The target is a bacterial YcfA family protein: MLLSCLFRKNSFKGINIWETLQNLSIDPMKVKEIISIIEDDGWYLVRIRGSHRQYKHLTKVGLVTIPGKLSDDLAPGTLNNILKQSGLK

The starting binder is a nanobody, numbered sequentially along its chain: QVQLVESGGGLVQPGGSLRLSCVASGFTSSDYVYNWFRQAPGKEREFVAGVSEITGRTYYADSVKGRFTVSRDDAKNTVYLQMNSLKPEDTGVYYCKRLEEESEYELWGQGTQVTVSS

Predicted structure:
Amino acid sequence: MLLSCLFRKNSFKGINIWETLQNLSIDPMKVKEIISIIEDDGWYLVRIRGSHRQYKHLTKVGLVTIPGKLSDDLAPGTLNNILKQSGLK
Amino acid sequence: QVQLVESGGGLVQPGGSLRLSCVASGFTSSDYVYNWFRQAPGKEREFVAGVSEITGRTYYADSVKGRFTVSRDDAKNTVYLQMNSLKPEDTGVYYCKRLEEESEYELWGQGTQVTVSS
Repeated sequence: MLLSCLFRKNSFKGINIWETLQNLSIDPMKVKEIISIIEDDGWYLVRIRGSHRQYKHLTKVGLVTIPGKLSDDLAPGTLNNILKQSGLK
Repeated sequence: QVQLVESGGGLVQPGGSLRLSCVASGFTSSDYVYNWFRQAPGKEREFVAGVSEITGRTYYADSVKGRFTVSRDDAKNTVYLQMNSLKPEDTGVYYCKRLEEESEYELWGQGTQVTVSS
């Protein structure tokens, strides 16, 4: 998976991934794809309220909230907020 | 009507094993998640283990890693928690929690008691 490879290559740095994802606007990121990314970082689902999934991390503080159904496209601003909440920015 | 029924709890000696089951009925979607929580007397419920709906990835609290295994059998609408090398600190009521879209409340089972005592 191209995004997985890019994320993997830069995951220790982390800082360039959202710029790369935004450059892929022709093929926008799905909700399920960002979920897979944060789960690889150790976030687990603790609550669903409406169409919002809330994640916790065993060692990181705070919550990550991911809106939308699994097949929905994420807006770039929403993706950026999720990356900031999860500390992958 | 969605129901969650936990079973498999009991009294065991330290070092023993138990397998908990959580059977769900009334659901029709694979967009749900099952997590296991436990509550010791006088303490808050704590996360124990879970399975991702997206990746199938399993997650464990540090206190149970290497000893507990969670799994799903979607054909049986059942989530399992295999607990090995049990310790007295594992004592508590174990709850299965199902996370559904657009729920205004969390769906919990009634719990199953696990007691680890010599």

All structures and effects on binding described here are computed, not measured.

## Positions 31 and 54

Problem: The starting binder cannot be placed reliably on the target, so its contacts are unknown. What follows from editing its Asp31 to Ile in CDR1 and Ile54 to Phe in CDR2?

Solution: The variant ranks about the same, and its placement is still uncertain. The starting design remains the incumbent, the best so far.

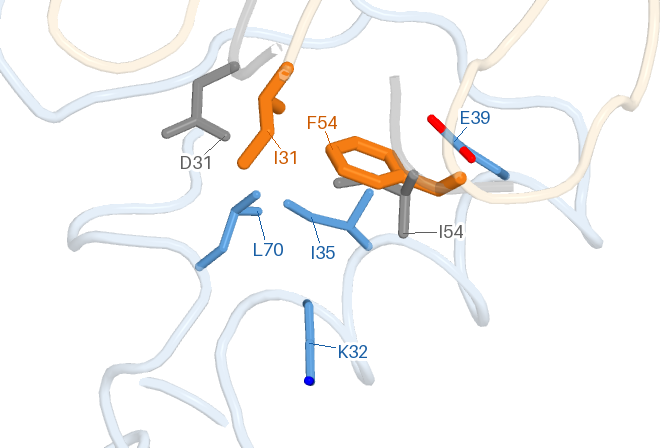
Asp31 to Ile and Ile54 to Phe, with old side chains gray, new ones orange, and target Lys32, Ile35, Glu39 and Leu70 blue. Only one of the repeated predictions is pictured each time, with dashes for its possible hydrogen bonds; the discussion ignores those that don't recur across predictions.

## Position 33

Problem: Binder Val33 in CDR1 likewise has no known partner. What does Val33 to Leu do?

Solution: It is predicted to diminish binding and is dropped. There is no dependable structure to explain why.

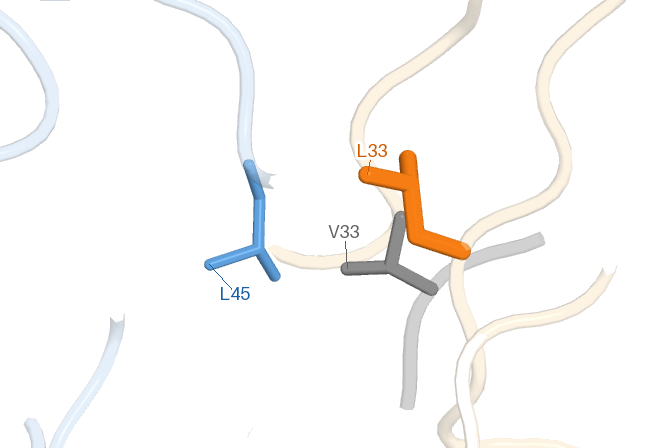
Val33 to Leu, with target Leu45.

## Position 59

Problem: Tyr59 to Met trades a CDR2 ring, its contacts unknown, for a flexible chain. How does it fare?

Solution: The variant ranks better and becomes the incumbent. A credible complex emerges, with Met59 against target Glu39, Trp43 and Tyr44. Methionine may mould itself to this patch more easily than tyrosine.

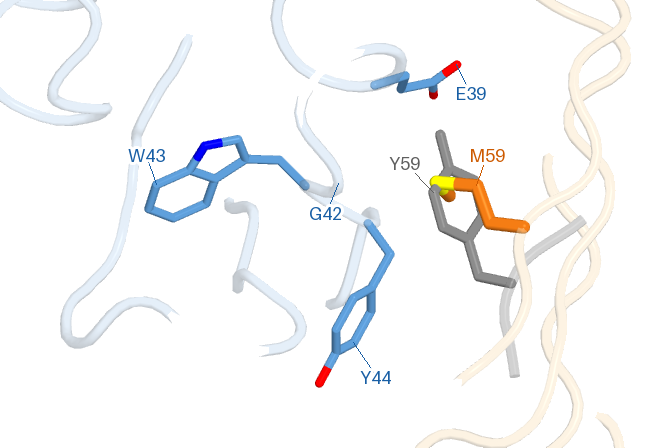
Tyr59 to Met, with target Glu39, Gly42, Trp43 and Tyr44.

## Position 31

Problem: Binder Asp31 rests against target Leu70. Does removing its charge, with Asp31 to Asn, matter?

Solution: Predicted binding is essentially unchanged, and the incumbent stays. Asn31 keeps the contact, which presumably needs no charge.

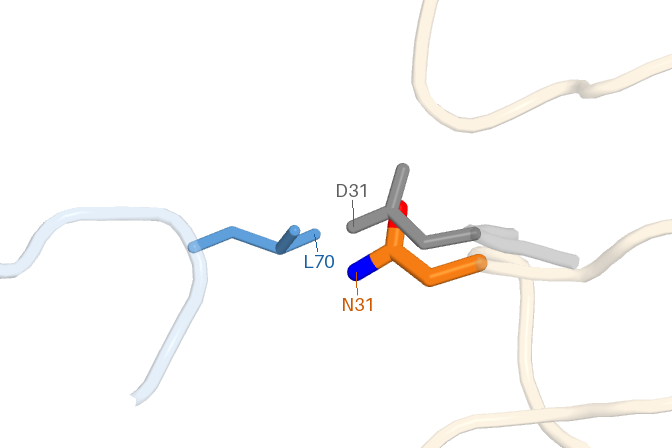
Asp31 to Asn, with target Leu70.

## Positions 54 and 97

Problem: Binder Ile54 touches target Lys32 and Leu70, while Lys97 in CDR3 hydrogen-bonds to the backbone of target Val46. What about Ile54 to Gln with Lys97 to Val?

Solution: The pair is expected to reduce affinity and is set aside. Gln54 keeps only Leu70, Val97 has no lasting contact, and binder Glu106 switches its salt bridge from target Arg47 to Arg49. Valine's side chain cannot hydrogen-bond, but either edit could be responsible.

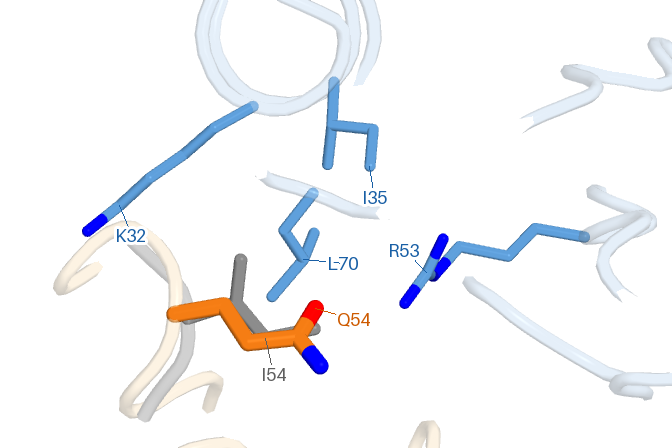
Ile54 to Gln, with target Lys32, Ile35, Arg53 and Leu70.

## Positions 52 and 57

Problem: In CDR2, Ser52 grazes target Glu39, and Arg57 forms a salt bridge with target Asp40. How do Ser52 to Tyr and Arg57 to Tyr fare together?

Solution: The variant ranks far worse and is discarded. Its position on the target becomes uncertain, perhaps through lost charge pairing, added bulk or both.

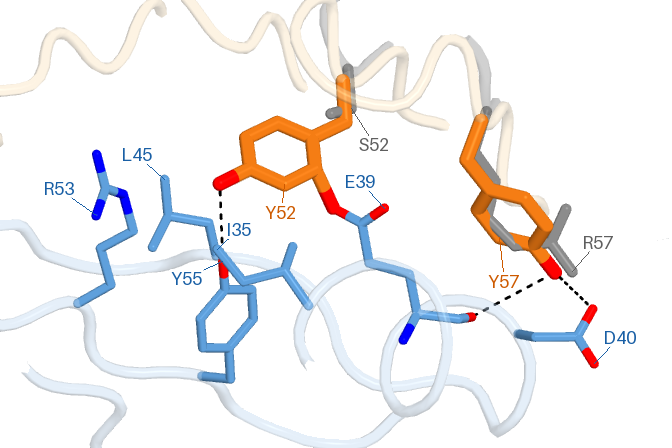
Ser52 to Tyr and Arg57 to Tyr, with target residues including Glu39 and Asp40.

## Positions 99 and 104

Problem: In CDR3, Leu99 lies against target Leu45 and Val46, and Glu104 just reaches target Gly50. What happens with Leu99 to Gln and Glu104 to Gln?

Solution: The edits are predicted to diminish binding, so neither is kept. No reliable arrangement remains. Polar glutamine may suit leucine's hydrophobic partners poorly, though the two effects cannot be separated.

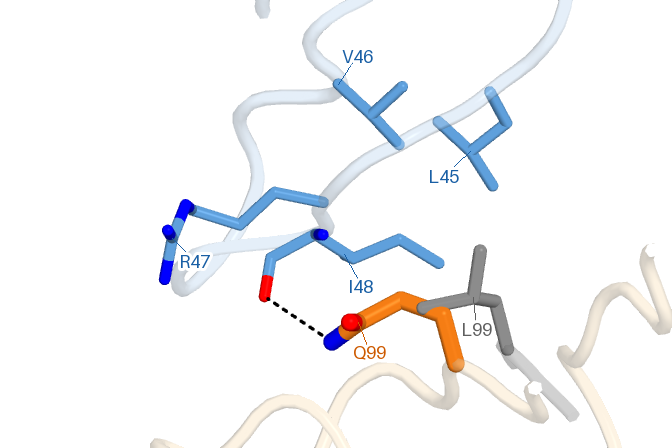
Leu99 to Gln, with target Leu45, Val46, Arg47 and Ile48.

## Position 100

Problem: Glu100 in CDR3 brushes target Ile48. What does the charge reversal Glu100 to Arg bring?

Solution: It ranks worse, and Glu100 stays. Arginine makes the same faint contact, so the contacts leave this unexplained.

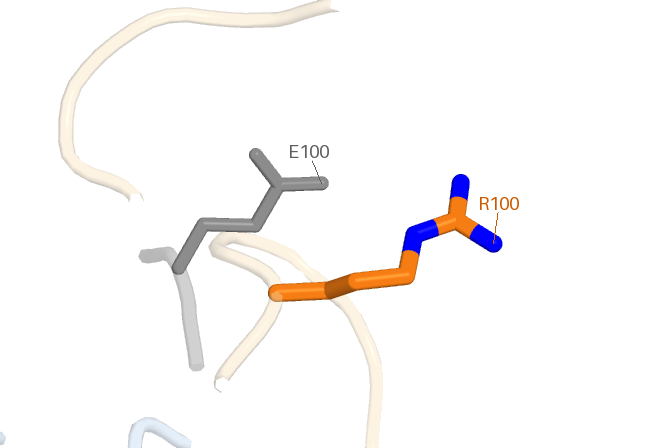
Glu100 to Arg, with the old binder superimposed on the new pose.

## Positions 54 and 106

Problem: Binder Ile54 contacts target Lys32 and Leu70, and Glu106 in CDR3 pairs with target Arg47. What is the effect of Ile54 to Leu with Glu106 to Arg?

Solution: Reduced affinity is expected, and the incumbent holds. Leu54 keeps Leu70 and makes a backbone hydrogen bond to Lys32, but Arg106 finds no stable partner, and binder Lys97 loses its bond to target Val46. Repulsion from Arg47 may contribute.

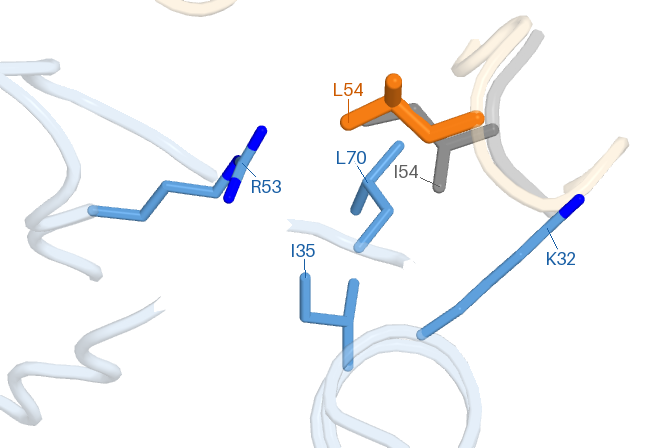
Ile54 to Leu, with target Lys32, Ile35, Arg53 and Leu70.

## Position 54

Problem: What does Ile54 to Leu do alone, starting from the same contacts with target Lys32 and Leu70?

Solution: This too ranks worse and is not adopted. Leu54 touches only Leu70, suggesting that isoleucine's branching fits better in this setting.

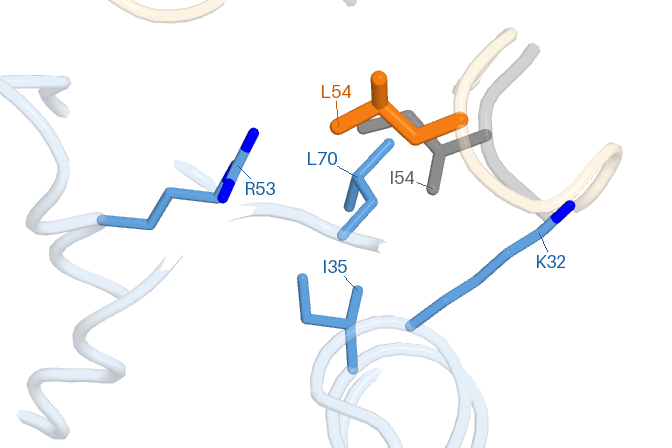
Ile54 to Leu alone, with target Lys32, Ile35, Arg53 and Leu70.

## Position 104

Problem: Binder Glu104 has only a glancing contact with target Gly50. How does Glu104 to Phe compare?

Solution: It is predicted to boost binding greatly and is carried forward. Phe104 nestles against target Ile48, Ser51, His52 and Arg53, where the ring probably buries surface that glutamate leaves open. Elsewhere, binder framework residue Phe37 gains target Val46, and binder Leu99 trades Val46 for Ile48. Binder Glu106 loses its salt bridge, and target Glu39 loses binder Met59 while coming near the like-charged binder Glu101.

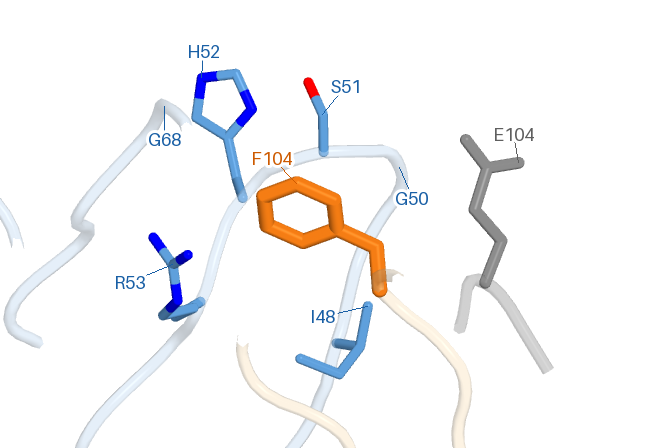
Glu104 to Phe, with the old binder overlaid on the new pose and target residues including Ile48, Ser51, His52 and Arg53.

## Positions 35 and 57

Problem: Asn35 in CDR1 hydrogen-bonds to the backbone of target Leu45. Binder Arg57 bonds to the target backbone at Glu39 and pairs with Asp40. What comes of Asn35 to Glu with Arg57 to His?

Solution: A large reduction in affinity is expected, and both edits are rejected. The binder has no clear placement. Glutamate cannot donate a hydrogen bond as asparagine does, and histidine is shorter than arginine and mostly neutral, so either edit might remove an anchor.

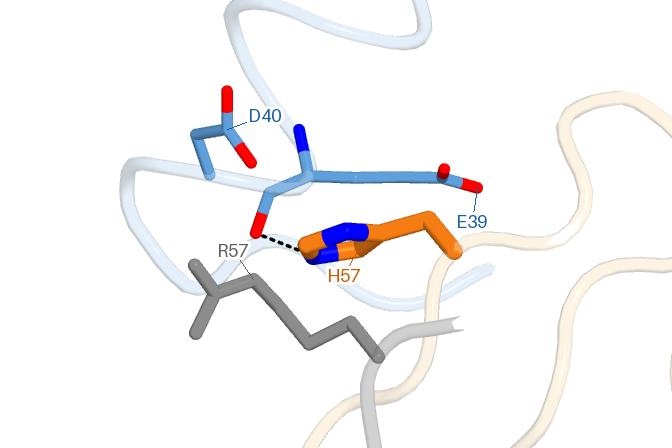
Arg57 to His, with target Glu39 and Asp40.

## Position 102

Problem: Glu102 in CDR3 touches target Lys69 and Leu70, hydrogen-bonding to the latter's backbone. Where does Glu102 to Phe rank?

Solution: It ranks far worse, leaving the incumbent in place. Phe102 merely skims target Gly50. Among other shifts, binder Phe37 loses target Val46 and binder Ser52 loses a hydrogen bond to target Glu39. The glutamate plausibly helps position the loop.

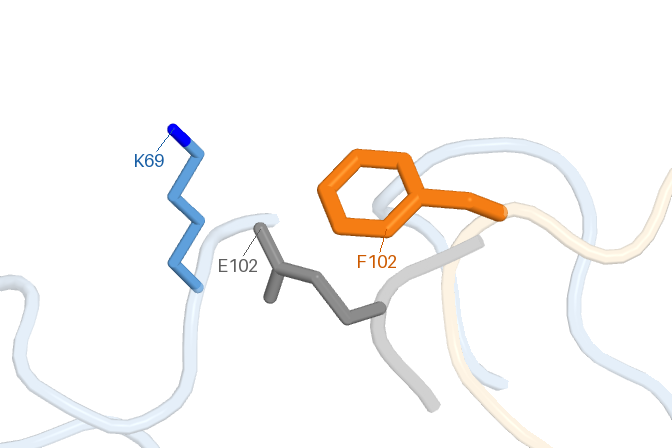
Glu102 to Phe, with target Lys69 and the old binder overlaid on the new pose.

## Positions 54 and 104

Problem: Binder Ile54 meets target Lys32 and Leu70, while binder Phe104 covers target Ile48 and Ser51 through Arg53. What about Ile54 to Phe with Phe104 to Ile?

Solution: The pair is predicted to diminish binding sharply and is dropped. Phe54 retains only Leu70, Ile104 has no consistent contact, and binder Glu101 loses its backbone hydrogen bond to Arg53. Uncovering the ring's patch is a likely cause, though neither edit is isolated.

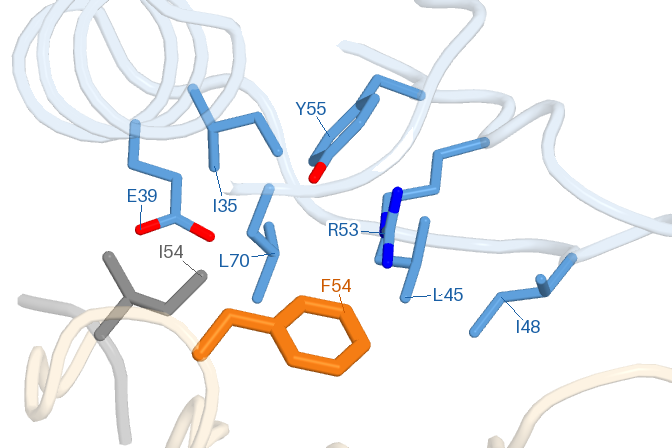
Ile54 to Phe, with target residues including Ile35, Glu39 and Leu70.

## Position 105

Problem: Tyr105 in CDR3 lightly contacts target Ile48. What does Tyr105 to Ile change?

Solution: The variant ranks about level and is not kept. Ile105 stays peripheral, which may explain the tolerance. Binder Met59 regains target Glu39, while binder Glu106 loses packing against Ile48.

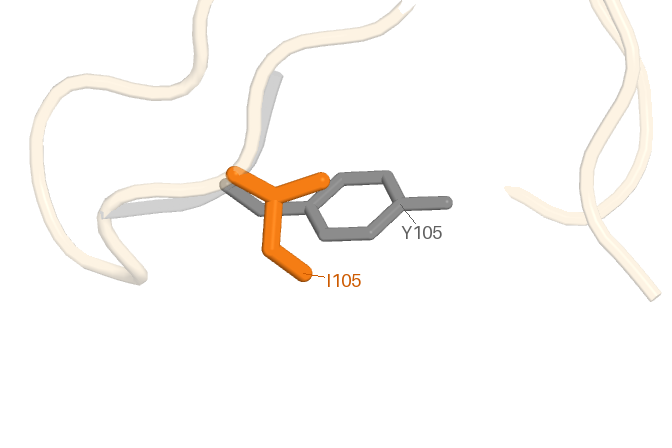
Tyr105 to Ile, with no target residue near enough to draw.

## Positions 54 and 101

Problem: Binder Ile54 touches target Lys32 and Leu70. Glu101 in CDR3 contacts target Leu45 and Leu70, hydrogen-bonds to Tyr55, holds Arg53 by a salt bridge and a backbone hydrogen bond, and lies near Glu39. How do Ile54 to Leu and Glu101 to Leu fare?

Solution: Together they are expected to enhance affinity, and both enter the incumbent. Leu54 meets target Lys32 and Ile35, while Leu101 keeps Leu70 and the backbone bond. Relief of repulsion from Glu39 may outweigh the lost polar bonds. The earlier setback with Ile54 to Leu alone points toward position 101, but the background differs.

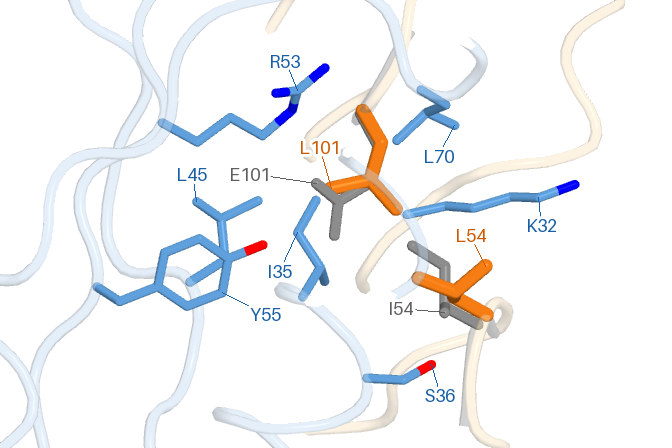
Ile54 to Leu and Glu101 to Leu, with target residues including Lys32, Ile35, Arg53 and Leu70.

## Position 104 again

Problem: Binder Phe104 still spans target Ile48, Ser51, His52 and Arg53. What results from Phe104 to Asp?

Solution: The variant ranks far worse, so Phe104 stays. Asp104 hydrogen-bonds to the target backbone at Gly50 and Ser51, while binder Glu106 loses its bond to the backbone of Ile48. The new bonds apparently cannot replace the ring's broad packing.

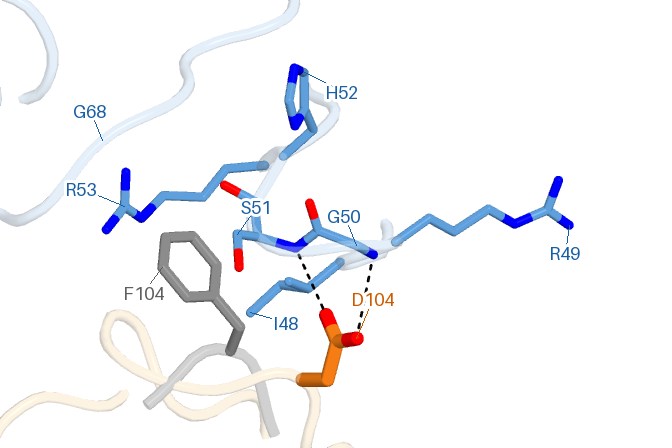
Phe104 to Asp, with target Ile48 through Arg53 and Gly68.

## Position 99

Problem: Binder Leu99 now sits against target Leu45, Arg47 and Ile48. What does Leu99 to Val do?

Solution: Diminished binding is predicted, and leucine is retained. Val99 keeps Leu45 and Ile48 but misses Arg47, probably because it is shorter.

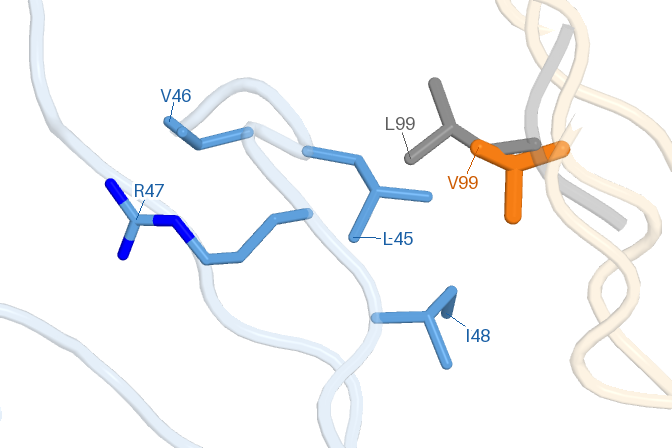
Leu99 to Val, with target Leu45, Val46, Arg47 and Ile48.

## Positions 34 and 52

Problem: Tyr34 in CDR1 has no persistent target contact, and binder Ser52 hydrogen-bonds to target Glu39. What follows from Tyr34 to Val with Ser52 to Arg?

Solution: The variant ranks better and becomes the incumbent. Val34 stays out of contact, while binder Arg52 and Arg57 both gain salt bridges to Glu39. Binder Leu101 gains target Ile35 and Leu45, as binder Asp31 and Leu54 lose their packing. Charge pairing is the likely benefit, though Val34 may contribute indirectly.

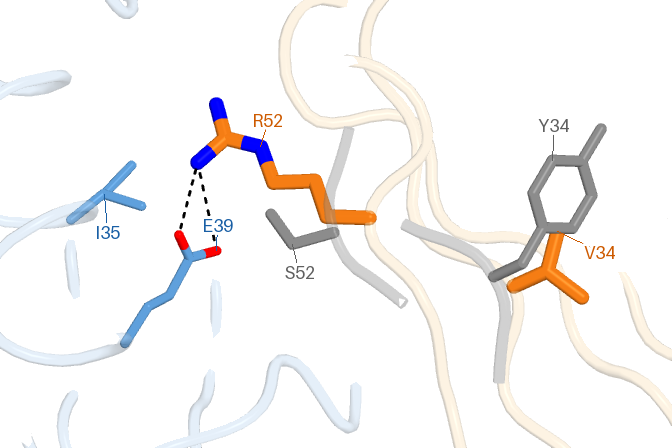
Tyr34 to Val and Ser52 to Arg, with target Ile35 and Glu39.

## What the target wants

The best design overall ranks far better than the start and carries Val34, Arg52, Leu54, Met59, Leu101 and Phe104: QVQLVESGGGLVQPGGSLRLSCVASGFTSSDYVVNWFRQAPGKEREFVAGVRELTGRTMYADSVKGRFTVSRDDAKNTVYLQMNSLKPEDTGVYYCKRLELESFYELWGQGTQVTVSS

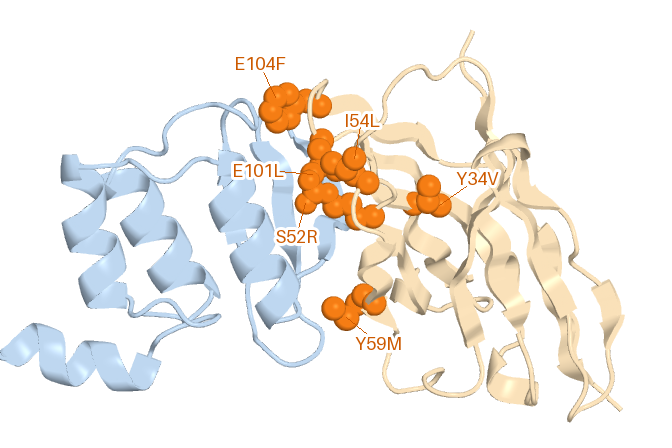
The final complex, with the target pale blue, the binder pale orange and side chains that differ from the start as orange spheres.

The predictions favor hydrophobic cover along the target's strands. Binder Phe104, over target Ile48 and Ser51 through Arg53, has the clearest support. Leucine suits binder position 99, against target Leu45, Arg47 and Ile48, and position 101, against target Ile35 and Leu45. Flexible Met59 meets target Gly42, Tyr44 and Leu58, and binder Val33, Phe37 and Phe47 extend the packing.

Around this core, the favored design sets arginines at 52 and 57 opposite Glu39 and Asp40 on the target's helix. Binder Asn35, Lys97 and Glu106 hydrogen-bond to the target backbone, and Glu106 also pairs with target Arg49, although these positions are tested only in paired edits. Binder Glu102 is worth keeping beside target Leu70.

The predictions argue against an acid at binder position 104, a shorter chain at 99, arginine at 100 and phenylalanine at 102. More tentatively, they disfavor removing the polar anchors or placing negative charge near target Glu39.